Client: The target is a DUF7832 domain-containing protein from Sanguibacter.

Target sequence: MKFDDATWHSEGTFPADLPPEAGATHIGIFLTWLIRSQHLTDQLFATAEDDIFAVQAGTMSGAEFLLTWFDGQLTDTPLSRTGADFTMAYYEGAGGDVTFIADYADAFSDDPDIDTLYRVPDTQESYEKVAAVISYRFEQWQHAGRPPFLS

Starting minibinder: RSAKQILFQRVFKRVAPHAKISHIEALAEFLRELINEKGISSEEDAIELGFEYLEELEEEEAAQ

Here is the predicted structure of the unmutated complex.
Amino acid sequence: MKFDDATWHSEGTFPADLPPEAGATHIGIFLTWLIRSQHLTDQLFATAEDDIFAVQAGTMSGAEFLLTWFDGQLTDTPLSRTGADFTMAYYEGAGGDVTFIADYADAFSDDPDIDTLYRVPDTQESYEKVAAVISYRFEQWQHAGRPPFLS
Amino acid sequence: RSAKQILFQRVFKRVAPHAKISHIEALAEFLRELINEKGISSEEDAIELGFEYLEELEEEEAAQ
């Protein structure tokens, strides 16, 4: 299952003043949460150990990791069972009322310098703001019995 | 959940990131009307109409 692709953003309607890597920022922030919450396969960890540690330490962004290891694509293949099920329920969110893209937009809706999602800076501060929401939704999802979508 | 809600979320996921954040709520309302009231069932057609609607919103703001 492919949940998102950086090229879907940079090759569509996209701010002309931004580098194409800005299409990966929201994907990379979600991936950072998956990495730091240990929702990767053992196989990926064994292959990409140094860069996984770099993402955990904050010296490599999740967008950089996504572009380096996953060719800009967020899929279920490198994710644990729990990570894949949560990403399906929240990132894909088909059939639900609550989705990651909507929460991501809401998290920056009061910042006048961020008029599109692609202008969210790829920084630890942006991550911390979004990660708090992702963690809340993960707990909601778990307490609801891990449904196929959030309401 | 209904097939209409599944279609809505798939289309929203593809279109909404391209919208200005201030337009995302209007986009959601437009897509719900398109799917629930006007009966559009093609994901590709709904995506195309969603992008056309974003363009209209931008033009309306520029005219003000």

All structures and binding changes here are computed, coming from a model's assessment of each variant's interface rather than from measurement.

The first mutant changes the binder's Ile6 to Val and Glu29 to Asp. How does it fare?

Consultant: It is a better predicted binder and becomes the parent. In helix 1, the smaller Val6 rests against the target's Ala94, just as isoleucine does. Position 29, in helix 2, has no lasting target contact with either acid. The contacts don't explain the gain, and neither substitution can be credited alone.

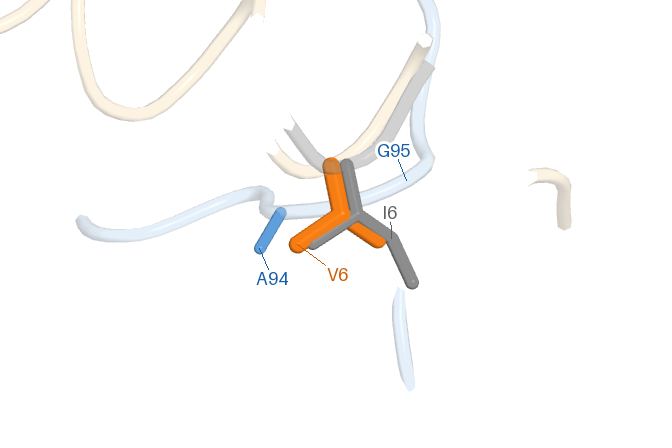
Ile6 to Val beside the target's Ala94 and Gly95, with the old side chain gray, the new one orange and target residues blue. Dashes in these pictures mark polar contacts in a single prediction; only those that persist from model to model count as bonds in the text.

Client: What about Phe12 to Asp with Pro17 to Val, both in helix 1?

Consultant: Predicted binding is far worse, and no reliable bound arrangement emerges. In the parent, Phe12 lies against the target's Ala102, while Pro17 nestles among its His9, Ile101, Leu117 and Tyr118. Putting a charge on a nonpolar contact could hurt, as could replacing the compact proline ring.

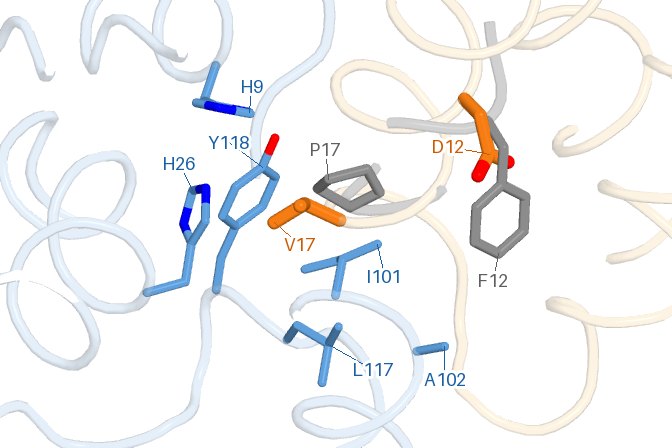
Phe12 to Asp and Pro17 to Val, with the target's His9, Ile101, Ala102, Leu117 and Tyr118.

Client: And His18 to Asn with Ile24 to Trp?

Consultant: This mutant underperforms badly in silico, and its placement is uncertain. The parent's His18, in helix 1, hydrogen-bonds to the target's Tyr118 and the backbone of Trp8 and Thr13, and packs against His9, Gly12 and Tyr118. Asparagine may be unable to reproduce that network. Alternatively, tryptophan may crowd the spot where the binder's Ile24 only grazes the target's Ala105.

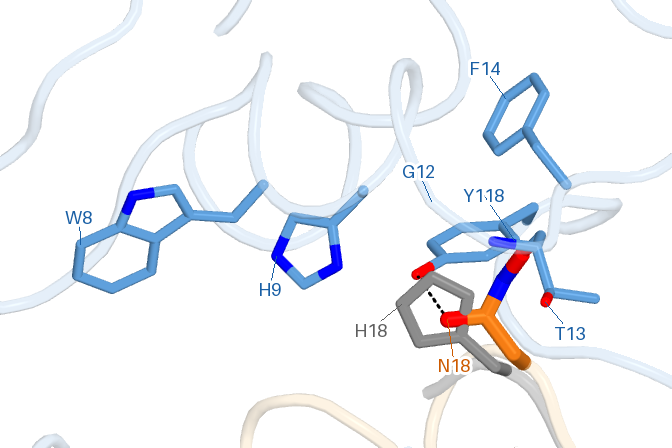
His18 to Asn, with the target's Trp8, His9, Gly12, Thr13 and Tyr118.

Client: What does Gln5 to Asp do in helix 1?

Consultant: It is predicted to bind more weakly. Asp5 still touches the target's Gly95 but loses glutamine's hydrogen bond to the Gly96 backbone, plausibly because a carboxylate has no hydrogen to donate. The binder's Arg1, Val6 and Gln9 also lose packing along that target loop. A new salt bridge from the binder's Arg32 to the target's Asp97 apparently cannot compensate.

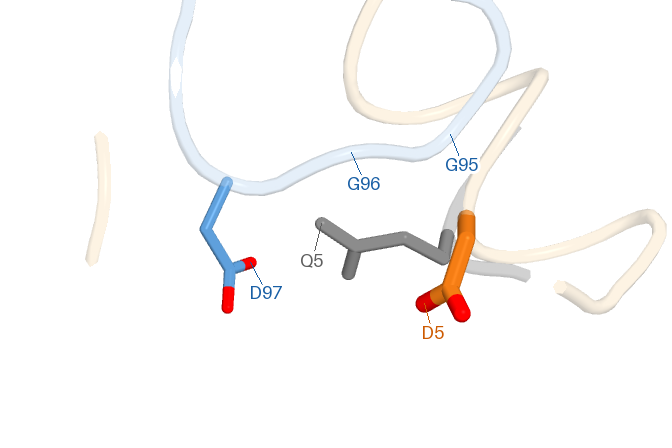
Gln5 to Asp beside the target's Gly95, Gly96 and Asp97.

Client: How about Ala16 to Gly with Lys20 to Trp?

Consultant: The pair is expected to hurt greatly, and the model cannot dock it with confidence. In the parent, Ala16 only brushes the target's Ile101, and the loop residue Lys20 skims its Asp115 and Thr116. Such light contacts explain little. Glycine might loosen helix 1, or tryptophan might be too bulky.

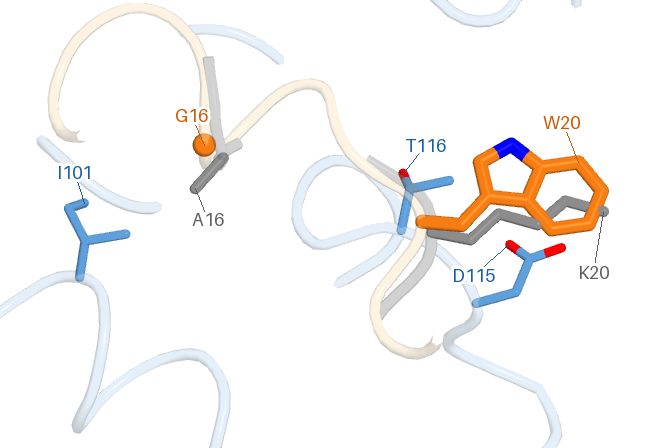
Ala16 to Gly and Lys20 to Trp, with the target's Ile101, Asp115 and Thr116.

Client: What happens with Gln5 to Glu?

Consultant: It is a much poorer predicted binder. Glu5 keeps the contact with the target's Gly95, but the Gly96 hydrogen bond disappears, and the binder's Gln9 leaves the target's Thr99. Glutamate matches glutamine's length, which suggests that the amide matters and that negative charge is unwelcome near the target's Asp97.

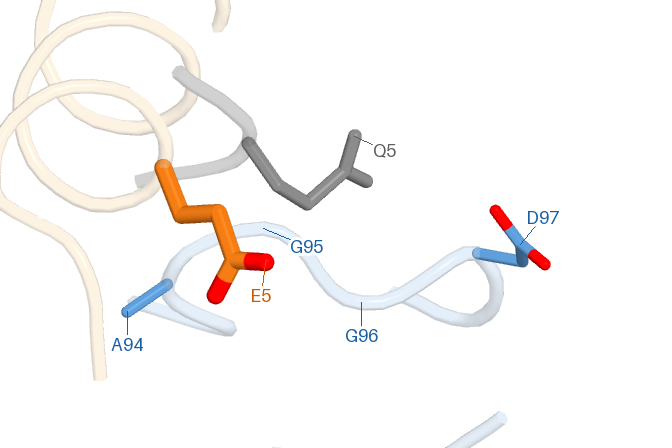
Gln5 to Glu beside the target's Ala94, Gly95, Gly96 and Asp97.

Client: And Gln9 to Glu with Ile21 to Ala?

Consultant: Predicted binding is far weaker, with no dependable pose. The parent's Gln9, in helix 1, hydrogen-bonds to the target's Gly96 backbone and touches Thr99. Its Ile21, in helix 2, packs against the target's Phe108, Ser109 and the stretch from Ile114 to Leu117, with a backbone-to-backbone hydrogen bond to Asp115. Losing either the amide or the hydrophobic bulk could be responsible.

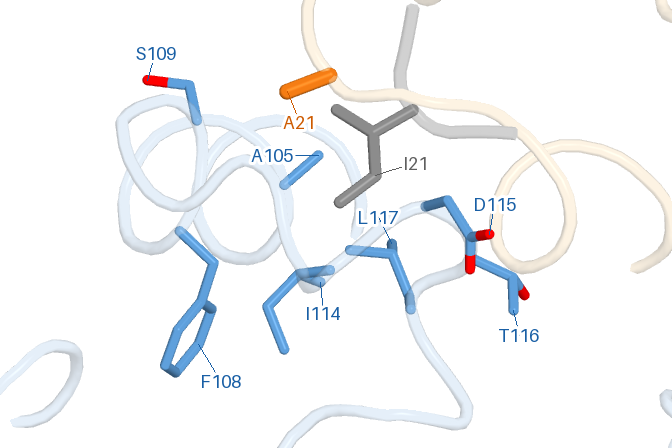
Ile21 to Ala, with the target's Phe108, Ser109 and Ile114 through Leu117.

Client: What about Arg1 to Val with Gln9 to His?

Consultant: This mutant is predicted to bind far worse, and its position on the target is unresolved. In the parent, Arg1 lies against the target's Gly95 and Phe149 at the binder's tip. Valine has less reach, and histidine may not suit Gln9's hydrogen bond to the target's Gly96, but the effects cannot be separated.

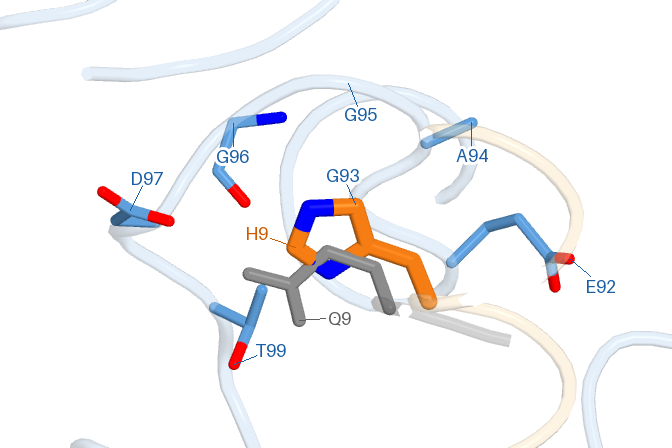
Gln9 to His beside the target's Glu92 through Asp97 and Thr99.

Client: How does Pro17 to Leu do?

Consultant: It underperforms heavily in silico. Leu17 keeps the target's Ile101, Leu117 and Tyr118 but trades His9 for His26. The binder's His18 gains packing on the target's Thr13, while its Ile21 loses packing on Asp115 and Thr116. The larger side chain seems to disturb how neighboring residues sit.

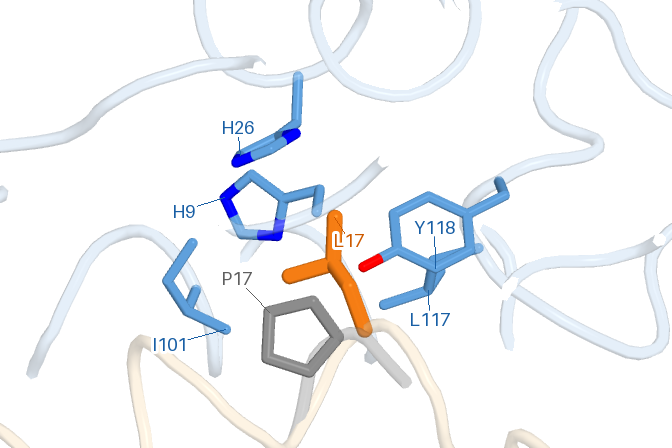
Pro17 to Leu among the target's His9, His26, Ile101, Leu117 and Tyr118.

Client: And Ile21 to Glu?

Consultant: It is expected to hurt severely, leaving no trustworthy model of the complex. A carboxylate probably suits neither the target's hydrophobic Phe108, Ile114 and Leu117, which surround isoleucine, nor the acidic Asp115 nearby.

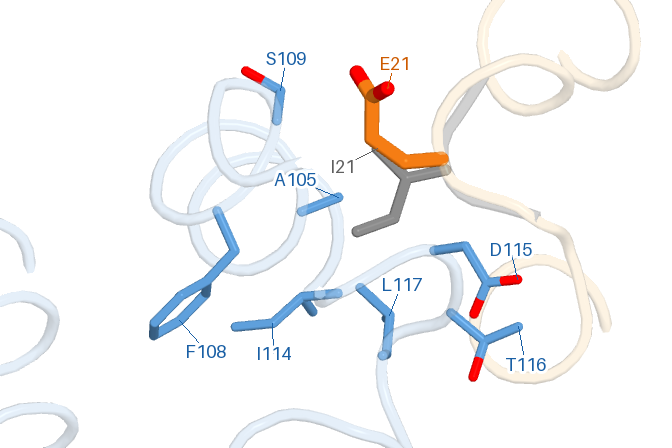
Ile21 to Glu laid onto the parent's pose, with the target's Phe108, Ile114, Asp115 and Leu117.

Client: What about Pro17 to Lys?

Consultant: This is a far poorer predicted binder, which the model cannot place reliably. A long, charged side chain is presumably a bad match for proline's largely nonpolar niche against the target's Ile101, Leu117 and Tyr118.

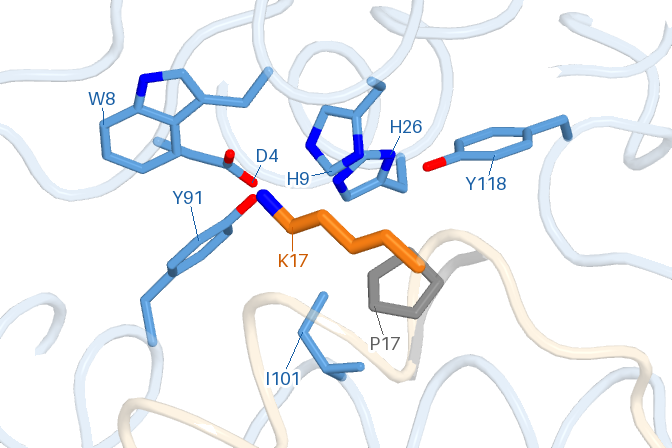
Pro17 to Lys laid onto the parent's pose, with the target's His9, His26, Ile101 and Tyr118.

Client: And Pro17 to Ala?

Consultant: It too is predicted to bind much more weakly, without a convincing pose, so being small and nonpolar seems insufficient. Taken with the other replacements, this suggests that proline's ring fits the target's niche especially well, or that its constraint on the backbone positions the end of helix 1.

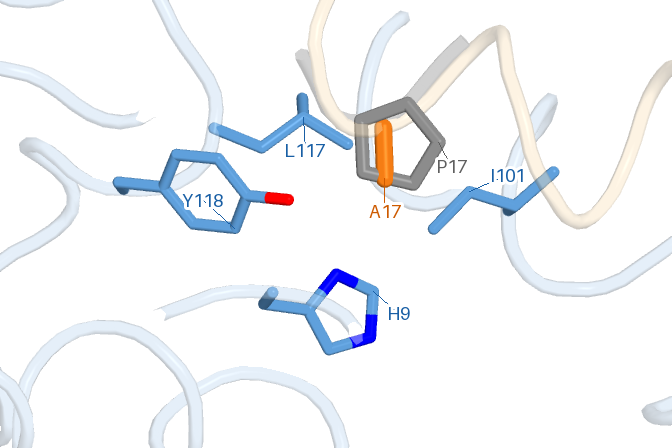
Pro17 to Ala among the target's His9, Ile101, Leu117 and Tyr118.

Client: What comes of Arg14 to Thr with Ile21 to Ser?

Consultant: Predicted binding worsens sharply, and the docking is uncertain. The parent's Arg14, in helix 1, leans on the target's Trp8, which threonine may not reach. Serine is small and polar where Ile21 fills a hydrophobic patch on the target. Either change could account for the loss.

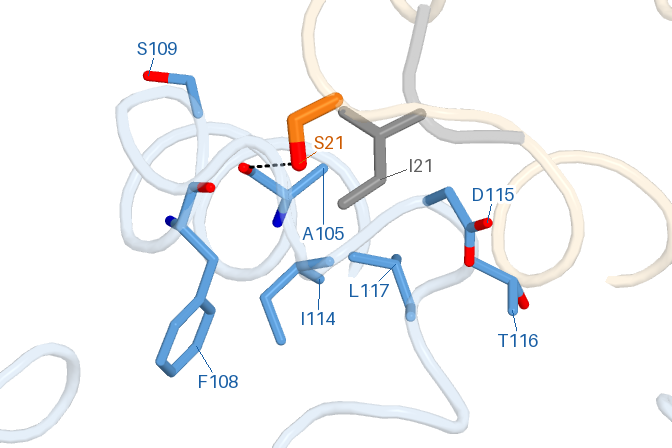
Ile21 to Ser, with the target's Phe108, Ser109 and Ile114 through Leu117.

Client: How about Leu54 to Val, in helix 3?

Consultant: It outperforms the parent in silico and takes its place. Neither side chain makes steady contact with the target, so the interface offers no explanation. An indirect effect through the binder's own packing is possible.

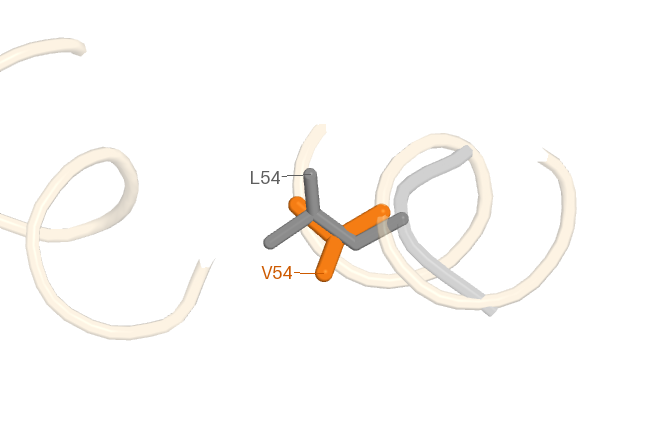
Leu54 to Val, with no target residue close enough to be drawn.

Client: And Gln5 to Pro with Ala19 to Ile?

Consultant: The combination is predicted to bind much worse. Pro5 touches the target's Gly95 but loses the Gly96 hydrogen bond, and may strain helix 1. The loop residue Ile19 grazes the target's Asp115 as well as the Thr116 that alanine brushes. Packing shifts too: the binder's Gln9 and Phe12 gain the target's Gly93 and Ile101, while its Arg1, Lys13 and Pro17 lose Gly95, Tyr91 and His9, respectively. Neither substitution can be singled out.

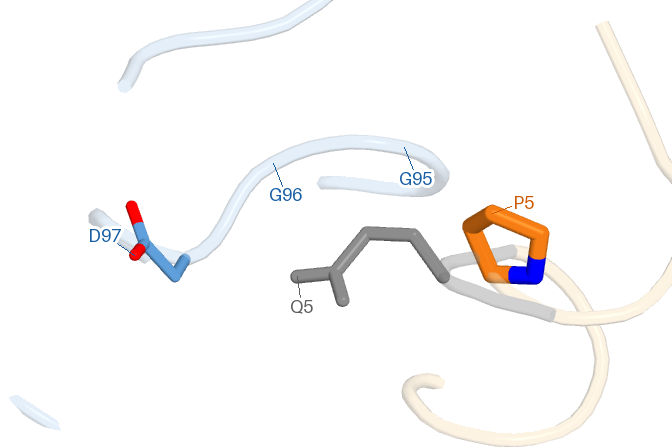
Gln5 to Pro beside the target's Gly95, Gly96 and Asp97.

Client: What about Arg1 to Ser with Glu55 to Lys?

Consultant: This mutant is predicted to bind more tightly and becomes the parent. In the outgoing parent, Arg1 hydrogen-bonds to the target's Ala94 backbone and packs against Ala94, Gly95 and Phe149, whereas Ser1 keeps only Phe149. Position 55, in helix 3, has no lasting target contact before or after its charge reversal. The contacts don't account for the gain, but arginine's extra interactions appear dispensable here.

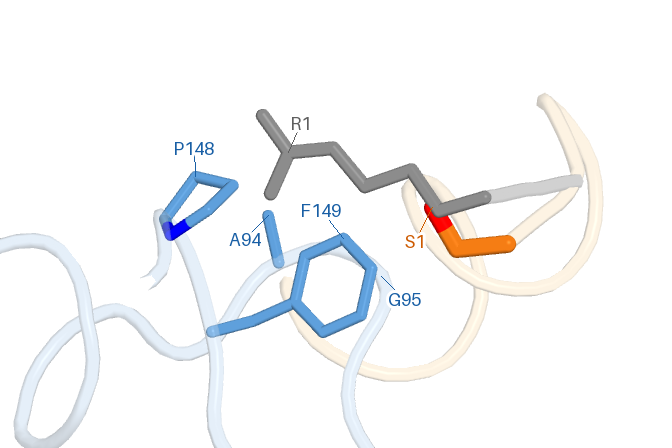
Arg1 to Ser, with the target's Ala94, Gly95, Pro148 and Phe149.

Client: And Ile21 to Val?

Consultant: It is a poorer predicted binder. Val21 retains the backbone hydrogen bond to the target's Asp115 and packs against Ser109, Thr116 and Leu117, but no longer against Phe108, Ile114 or Asp115. The binder's Pro17 also loses the target's Leu117, while its Phe12 gains Ile101. One carbon fewer seems to leave the patch underfilled, although the cost is milder than with glutamate.

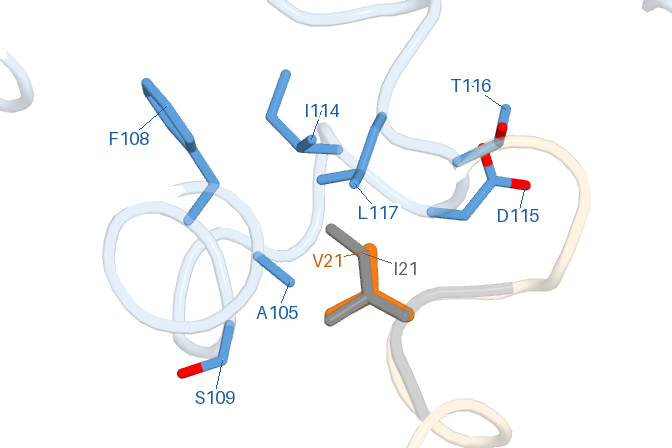
Ile21 to Val, with the target's Phe108, Ser109 and Ile114 through Leu117.

Client: Which design is best overall?

Consultant: The last parent, which carries Arg1 to Ser, Ile6 to Val, Glu29 to Asp, Leu54 to Val and Glu55 to Lys. It is predicted to bind far better than the starting design, with a confidently modelled interface.

Final sequence: SSAKQVLFQRVFKRVAPHAKISHIEALADFLRELINEKGISSEEDAIELGFEYVKELEEEEAAQ

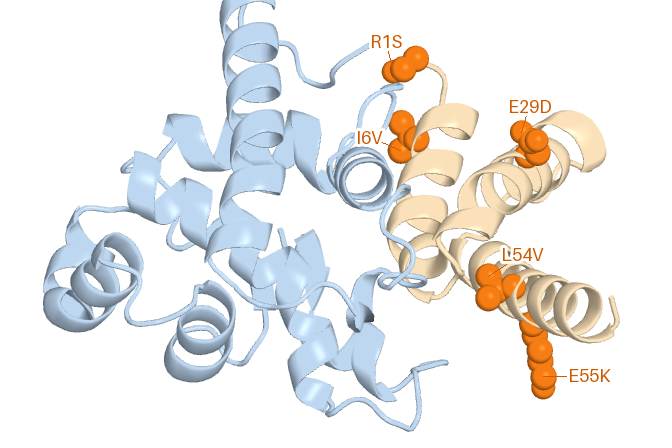
The final complex, with the target pale blue, the binder pale orange and the side chains that differ from the start as orange spheres.

Client: What does this target want from a binder?

Consultant: The predictions favor proline at binder position 17, against the target's His9, Ile101, Leu117 and Tyr118, and isoleucine at 21, filling the patch around its Phe108, Ile114 and Leu117. At position 5 they favor glutamine's neutral amide, hydrogen-bonded to the target's Gly96 backbone.

The binder's Gln9, Phe12, Arg14 and His18 also look worth keeping for their hydrogen bonds or packing, though each is changed only alongside another residue. Its Arg10 and Lys13 form salt bridges with the target's Glu92 in the final model, but neither is varied.

The predictions argue against acids at position 5, replacing Pro17, and shrinking or charging Ile21. The gains come from mutants altering the interface's edge or sites away from it, with those central residues intact.